# Reshaping a minibinder for CheX

CheX is a bacterial chemotaxis protein, here from a species of Treponema. The site on it spans a helix, neighboring strands and several loops, and the binder is an 88-residue helical miniprotein. All structures and outcomes here are computed by a structure prediction model rather than measured.

The target: MDVKVINPFLNATLNTFKQMFQIESNNKEPFVVDIKSGHQWEISGILGITGDYSGVVSVRLHKILAFKLLELSGLTDIPENEKLDMSQELVSEFTNIVSGNAVSSMPGINLTVSPPVTITGKDHVISWPKNYPVVGIPFSTPYGPYEVDVCFK

The starting binder: GVEEALKKLSKEDLITLVQILQHMLSIWDPDDPEIAELASKNPEEMSKEELVEQAMKGFELFKKYVGGGFPENEGEAEEYFLFMIKAV

The predicted pose of the binder on its target:
Amino acid sequence: MDVKVINPFLNATLNTFKQMFQIESNNKEPFVVDIKSGHQWEISGILGITGDYSGVVSVRLHKILAFKLLELSGLTDIPENEKLDMSQELVSEFTNIVSGNAVSSMPGINLTVSPPVTITGKDHVISWPKNYPVVGIPFSTPYGPYEVDVCFK
Amino acid sequence: GVEEALKKLSKEDLITLVQILQHMLSIWDPDDPEIAELASKNPEEMSKEELVEQAMKGFELFKKYVGGGFPENEGEAEEYFLFMIKAV
Repeated sequence: MDVKVINPFLNATLNTFKQMFQIESNNKEPFVVDIKSGHQWEISGILGITGDYSGVVSVRLHKILAFKLLELSGLTDIPENEKLDMSQELVSEFTNIVSGNAVSSMPGINLTVSPPVTITGKDHVISWPKNYPVVGIPFSTPYGPYEVDVCFK
Repeated sequence: GVEEALKKLSKEDLITLVQILQHMLSIWDPDDPEIAELASKNPEEMSKEELVEQAMKGFELFKKYVGGGFPENEGEAEEYFLFMIKAV
């Protein structure tokens, strides 16, 4: 995985998170995700990228953080039984903005971002491109971790 | 402050909070010896006094790995902990 692709996503994530939610998040070193193992993420936003490179991007988090992000984005007075659905919409929007900002910051590289989707549920599965590493960028917040996973052919 | 907010929680809420902290810290740095020690304990087997102590330890470890945005007084800490507990 080329550093020219990882760093734009890392920087776009930090900047977009602060801009949208008015709190900081911090990252540590990217790592190779073990996609064959189970996971404990509760919500994933997913989109595809095409152009000079082809790939998949996912933003993964837990309900605690997602519900807090609803509050911080100004979406208040949401009935408890609607919070998960609204969180999926917010996570889709965040995934789209991060990916758009990341691809816009890649000089000399032309990429197109697909509409995002979200997946929830215990042990939900993402269909990653075969035979390419998935690189995870981990982030921390006071309301729990989140992670941006990228896989480019 | 933060310890006083924890002491106001019920035993059941403290169990939930410690479990949340064990989980989040284990995702963040599973190889850290302090996190591994915290995550090895069963909160359901603890007294309320032990739970407050473990929650304080977990919260200080969490602050160590996150750069800011943590409660500074008892009122903020109460809201913060209760939010996390209710979201689960």

At the start, the binder's second helix lies against target residues including W41, I64 and P145. Its fourth helix meets the loop around target P142, and its fifth meets the helix bearing target I64 and F67. Every replacement is in the binder, and each design is compared with the incumbent, the best one so far.

## I20H + F83Y

What happens when two hydrophobic side chains gain polar groups? Predicted affinity falls sharply. Binder I20 rested on target I64, and binder F83 on target F67, K68, E71 and Y143. The model cannot place the new design reliably. Burying polar groups may be costly here, though either replacement could be responsible.

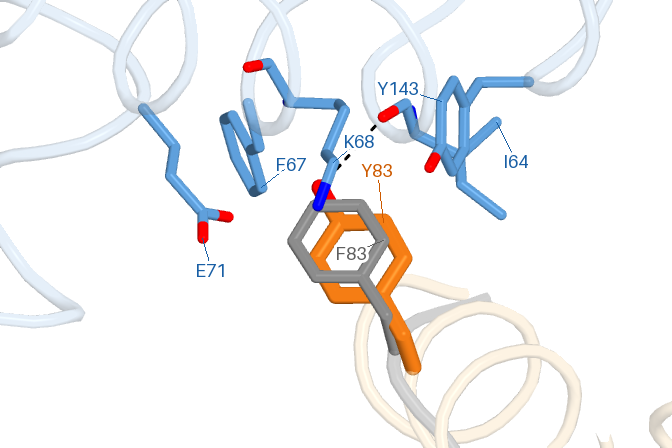
F83Y beside target I64, F67, K68, E71 and Y143, with the old side chain gray, the new one orange and the target's residues blue. Only one of the repeated predictions is pictured each time, with dashes for its possible hydrogen bonds; the text follows the consensus of the predictions, so the two can differ.

## Q19E + G67M

How do an acid in helix 2 and a methionine in helix 4 fare? Predicted binding is stronger, making this the incumbent. Binder Q19 had no consistent partner, whereas E19 forms a backbone hydrogen bond with target Q40. Binder G67 grazed target N26, and M67 grazes target P142. The binder also repositions, so the gain may reflect overall fit as much as either side chain.

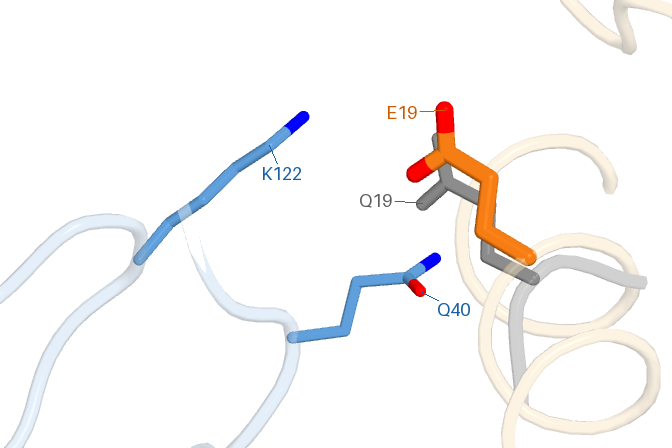
Q19E near target Q40 and K122, with the old binder laid onto the new pose.

## I27F + A87V

Is there room for larger hydrophobic residues in helices 2 and 5? The design is a better predicted binder and becomes the incumbent. Binder F27 keeps the isoleucine's contacts with target W41 and P145 and also reaches P138 and E147. Binder V87 retains the alanine's backbone hydrogen bond to target K63 and its contact with F67, but leaves I64. The ring's wider coverage is a plausible explanation, although the replacements are not separated.

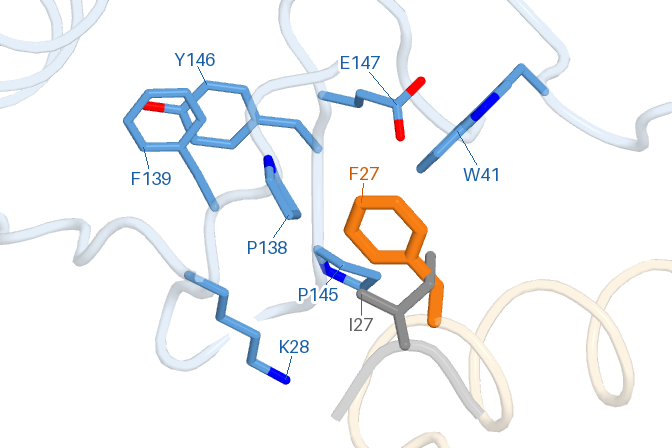
I27F among target W41, P138, P145 and E147.

## I20T + V66F

What about shrinking one side chain while enlarging another? The design is much less likely to bind, by the model. Binder I20 touched target E42 and H62, and the smaller, polar T20 keeps only H62. Binder V66 skimmed target P142, while F66 leans on Y143. Binder F27 also loses target W41 and E147, so the cost may extend beyond the altered positions.

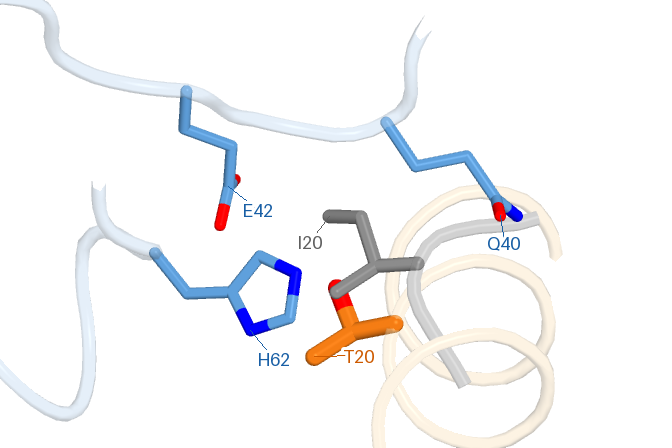
I20T near target Q40, E42 and H62.

## H23F + W28Y

Can helix 2 exchange its rings for different ones? Predicted affinity drops steeply. Binder F23 still touches target Q40 and W41, but cannot make the histidine's hydrogen bond to target H62. Binder W28 covered target Y143, G144 and P145 and made a backbone hydrogen bond to target K28. The tyrosine instead sits against target S140 and G144, bonding to the backbone of T141 and G144. Those new bonds apparently do not compensate for what the pair gives up.

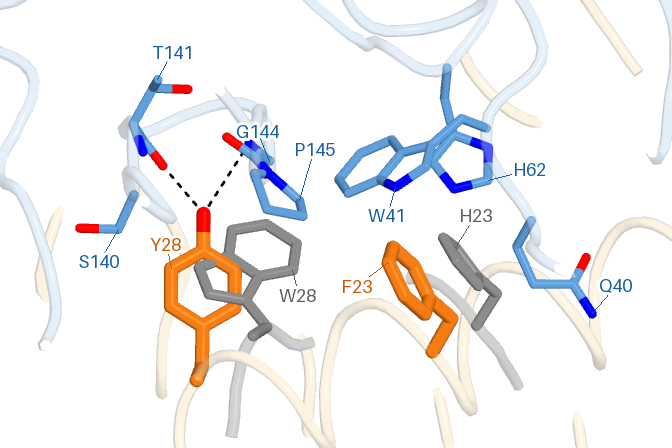
W28Y and H23F with target Q40, W41, H62, S140, T141, G144 and P145.

## I20Y + M24I

How does helix 2 take a tyrosine and a branched side chain? This is expected to be a much weaker binder. Binder Y20 keeps target H62 and trades E42 for I64. Binder M24 spanned target H62 and P145, but the shorter I24 reaches only P145. The binder moves, and its F27 again loses target W41 and E147, suggesting that the helix sits less well.

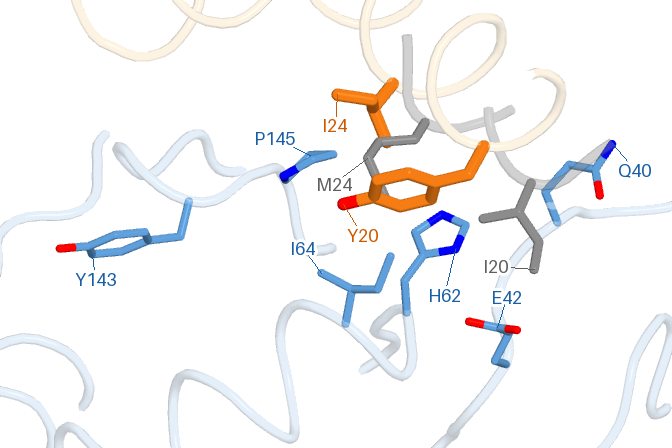
I20Y and M24I near target E42, H62, I64 and P145.

## N73T

Does a replacement in a binder loop matter? Predicted binding is far weaker. Neither asparagine nor threonine touches the target consistently, so direct contacts do not explain it. The binder shifts, and its E19 loses a salt bridge to target K122. Asparagine may support a loop shape that the branched threonine disfavors.

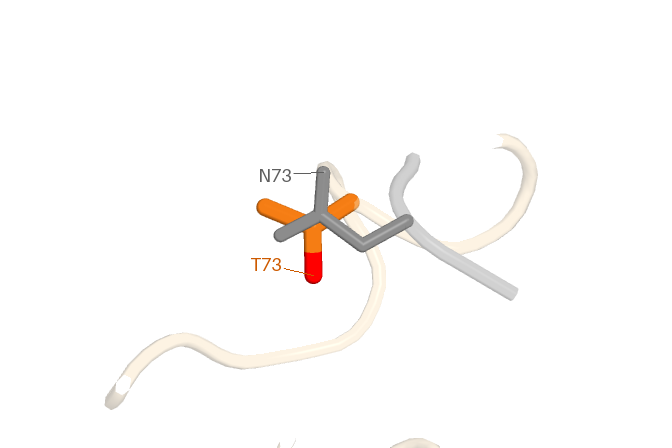
N73T, with no target residue close enough to draw.

## W28L + Y80I

Can aliphatic side chains stand in for two aromatics? Predicted affinity falls a long way, and the model finds no dependable binding arrangement. Besides removing the broad ring of binder W28, the pair removes binder Y80, which lay against target I64, K68 and Y143 and hydrogen-bonded to the backbone of I64 and Y143. Leucine and isoleucine offer less surface and no hydrogen-bonding side chain, which may account for the loss.

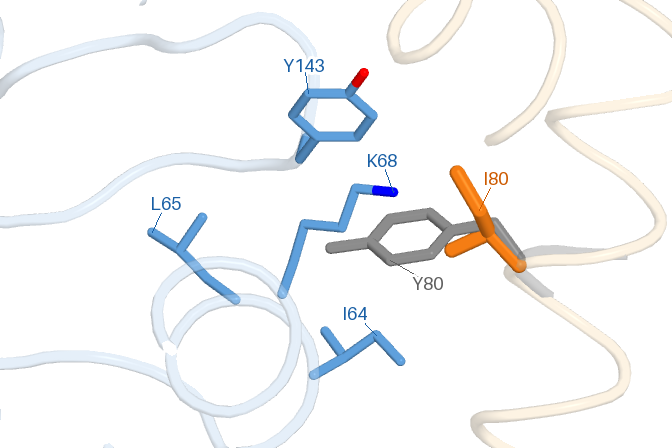
Y80I near target I64, L65, K68 and Y143, with the variant laid onto the earlier design's pose.

## T16E

What does another acid on helix 2 do? The design is a poorer predicted binder. Binder T16 had no regular contact, whereas E16 puts its negative charge near that of target E42. With only one replacement, repulsion is the natural inference.

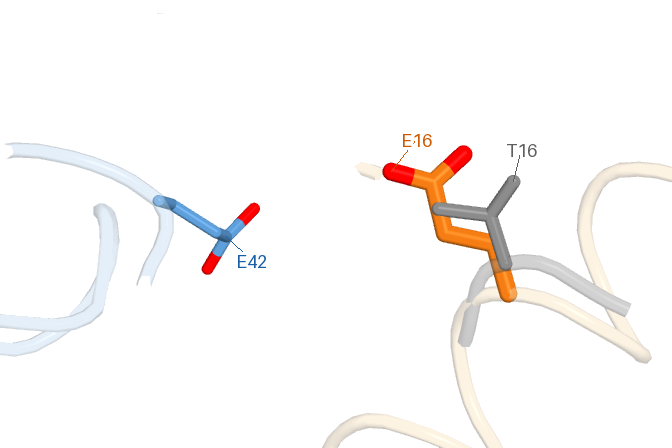
T16E beside target E42.

## V66Q + F83H

How do polar residues fare in helices 4 and 5? The model rates binding much less likely and leaves the binder's placement uncertain. Binder V66 only brushed target P142, but binder F83 lay on target I64 and F67. Histidine, like tyrosine earlier, probably suits that greasy patch less than phenylalanine does, though neither is tested alone.

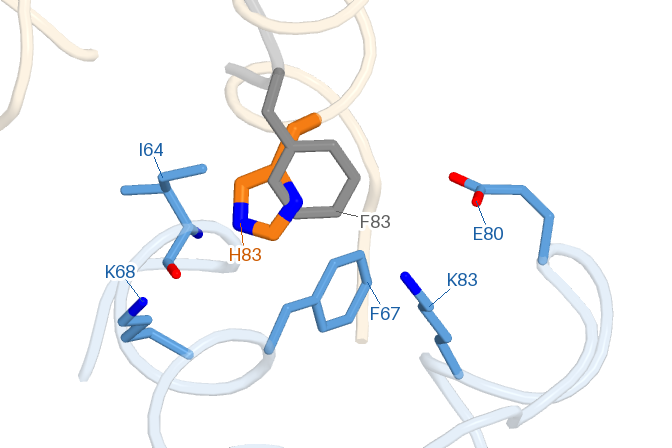
F83H near target I64, F67 and K68, with the variant laid onto the earlier design's pose.

## E76I

What if an acid in helix 5 turns hydrophobic? Predicted binding weakens greatly. Binder E76 just reached target Y143, and I76 settles against it. Meanwhile binder W28 loses that same tyrosine, and binder I20 and M24 lose target E42 and H62 respectively. The new contact may come at the expense of helix 2.

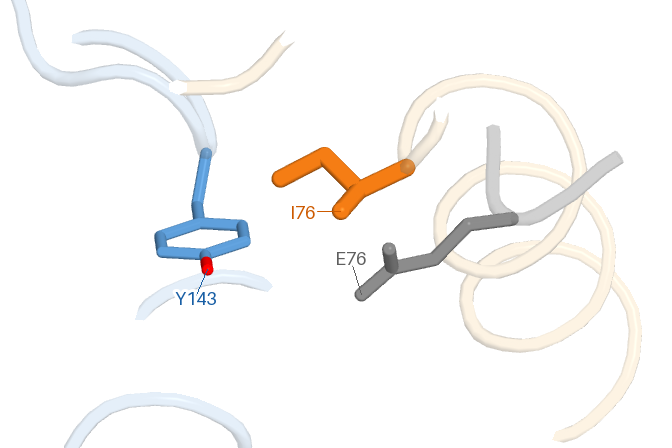
E76I beside target Y143.

## Y80A + M84F

Can helix 5 carry its ring one turn further along? The result is a far poorer predicted binder, with no trustworthy placement. Alanine removes the ring and hydroxyl of binder Y80, while phenylalanine puts a rigid ring where the flexible binder M84 met target I64. Both designs lacking Y80 fare badly, which suggests it is an anchor, but each carries a second replacement.

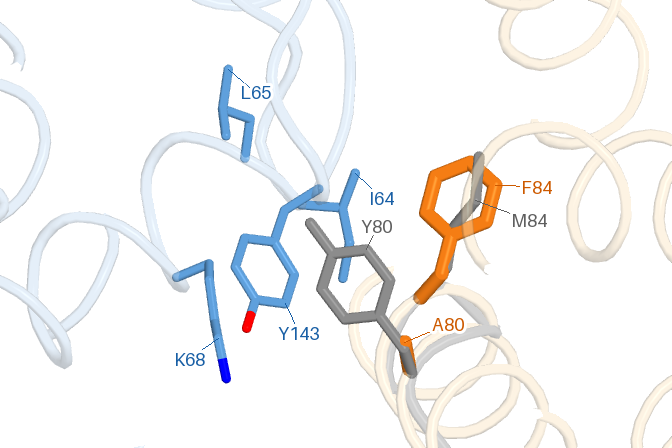
Y80A and M84F near target I64, L65, K68 and Y143, with the variant laid onto the earlier design's pose.

## V66G + V87F

What follows when one valine shrinks and another grows? Predicted affinity plunges, and the model cannot settle on a complex. Glycine at binder position 66, at the edge of target P142, could loosen helix 4. Binder V87 sat against target F67 with a backbone hydrogen bond to K63, and phenylalanine may be too bulky there.

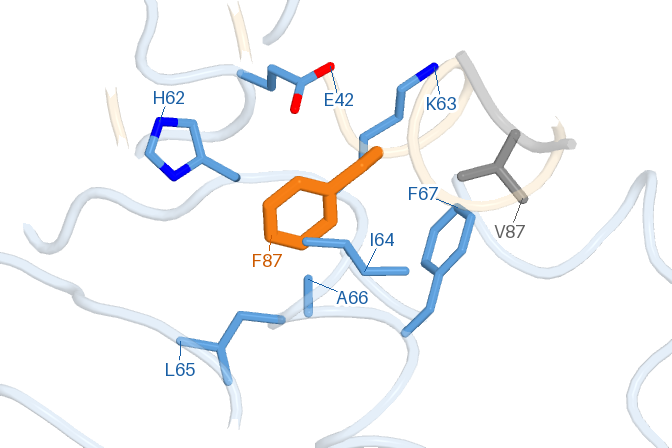
V87F near target H62, K63, I64 and F67, with the variant laid onto the earlier design's pose.

## F27Y

What difference does a hydroxyl make? Predicted affinity rises, and this design takes over as the incumbent. Binder Y27 keeps the phenylalanine's contacts with target W41, P138, P145 and E147, and adds a hydrogen bond to E147. The gain belongs to this replacement, probably because the ring stays in place while its hydroxyl finds an acceptor. The binder also shifts, its W28 leaving target Y143 and G144 for K28 and P138.

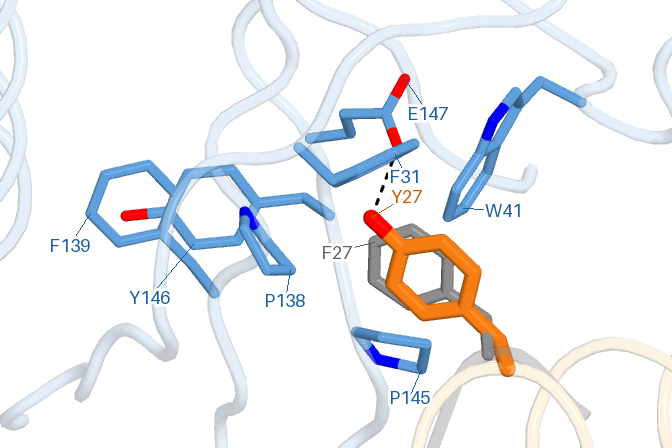
F27Y among target W41, P138, P145 and E147.

## I20T + K86S

How does threonine at position 20 fare alongside the removal of a positive charge? The design is expected to be a weaker binder. Binder K86 sat near the like charge of target K83, and S86 makes no lasting contact. But where binder I20 touched target E42, H62 and I64, T20 holds only H62. That loss may outweigh any relief from repulsion.

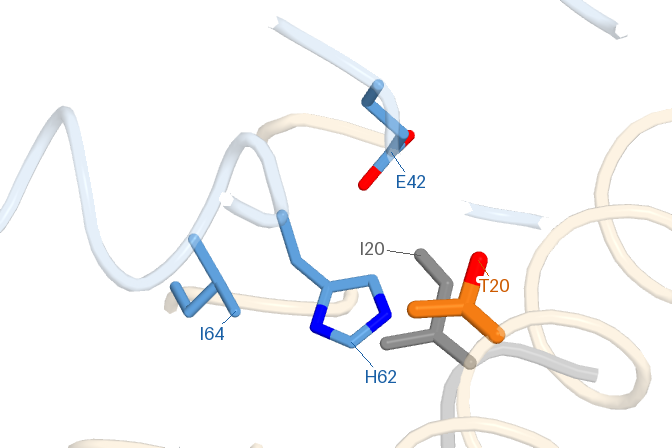
I20T near target E42, H62 and I64.

## What CheX wants from a binder

The best design carries Q19E + G67M + I27Y + A87V. It is a far better predicted binder than the start, and the model is confident in its interface.

Its sequence: GVEEALKKLSKEDLITLVEILQHMLSYWDPDDPEIAELASKNPEEMSKEELVEQAMKGFELFKKYVMGGFPENEGEAEEYFLFMIKVV

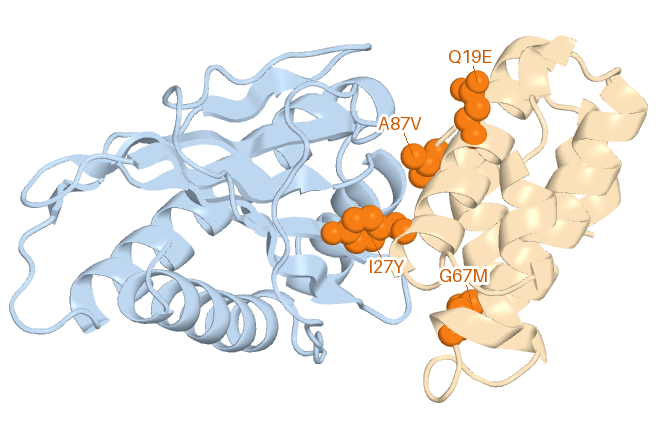
The final complex, with the target pale blue, the binder pale orange and the side chains that differ from the start as orange spheres.

On binder helix 2, the predictions favor tyrosine at 27, covering target W41, P138 and P145 while hydrogen-bonding to E147. Around it they favor the broad W28 against target K28 and P138 to S140, H23 bonding to target H62, and hydrophobic I20 and M24 flanking that histidine.

Binder F62 and F70 cover the target loop from P142 to G144. On binder helix 5, the predictions favor Y80 bonding to the backbone of target Y143, with nonpolar F83, M84 and a compact V87 over target I64 and F67. Most of these preferences rest on paired replacements, so individual contributions remain uncertain.

The predictions argue against an acid at binder position 16 near target E42, threonine at binder 73 and isoleucine at binder 76. More tentatively, they favor leaving binder I20 and V66 alone, and avoiding smaller side chains at 28 and 80 or polar ones at 83.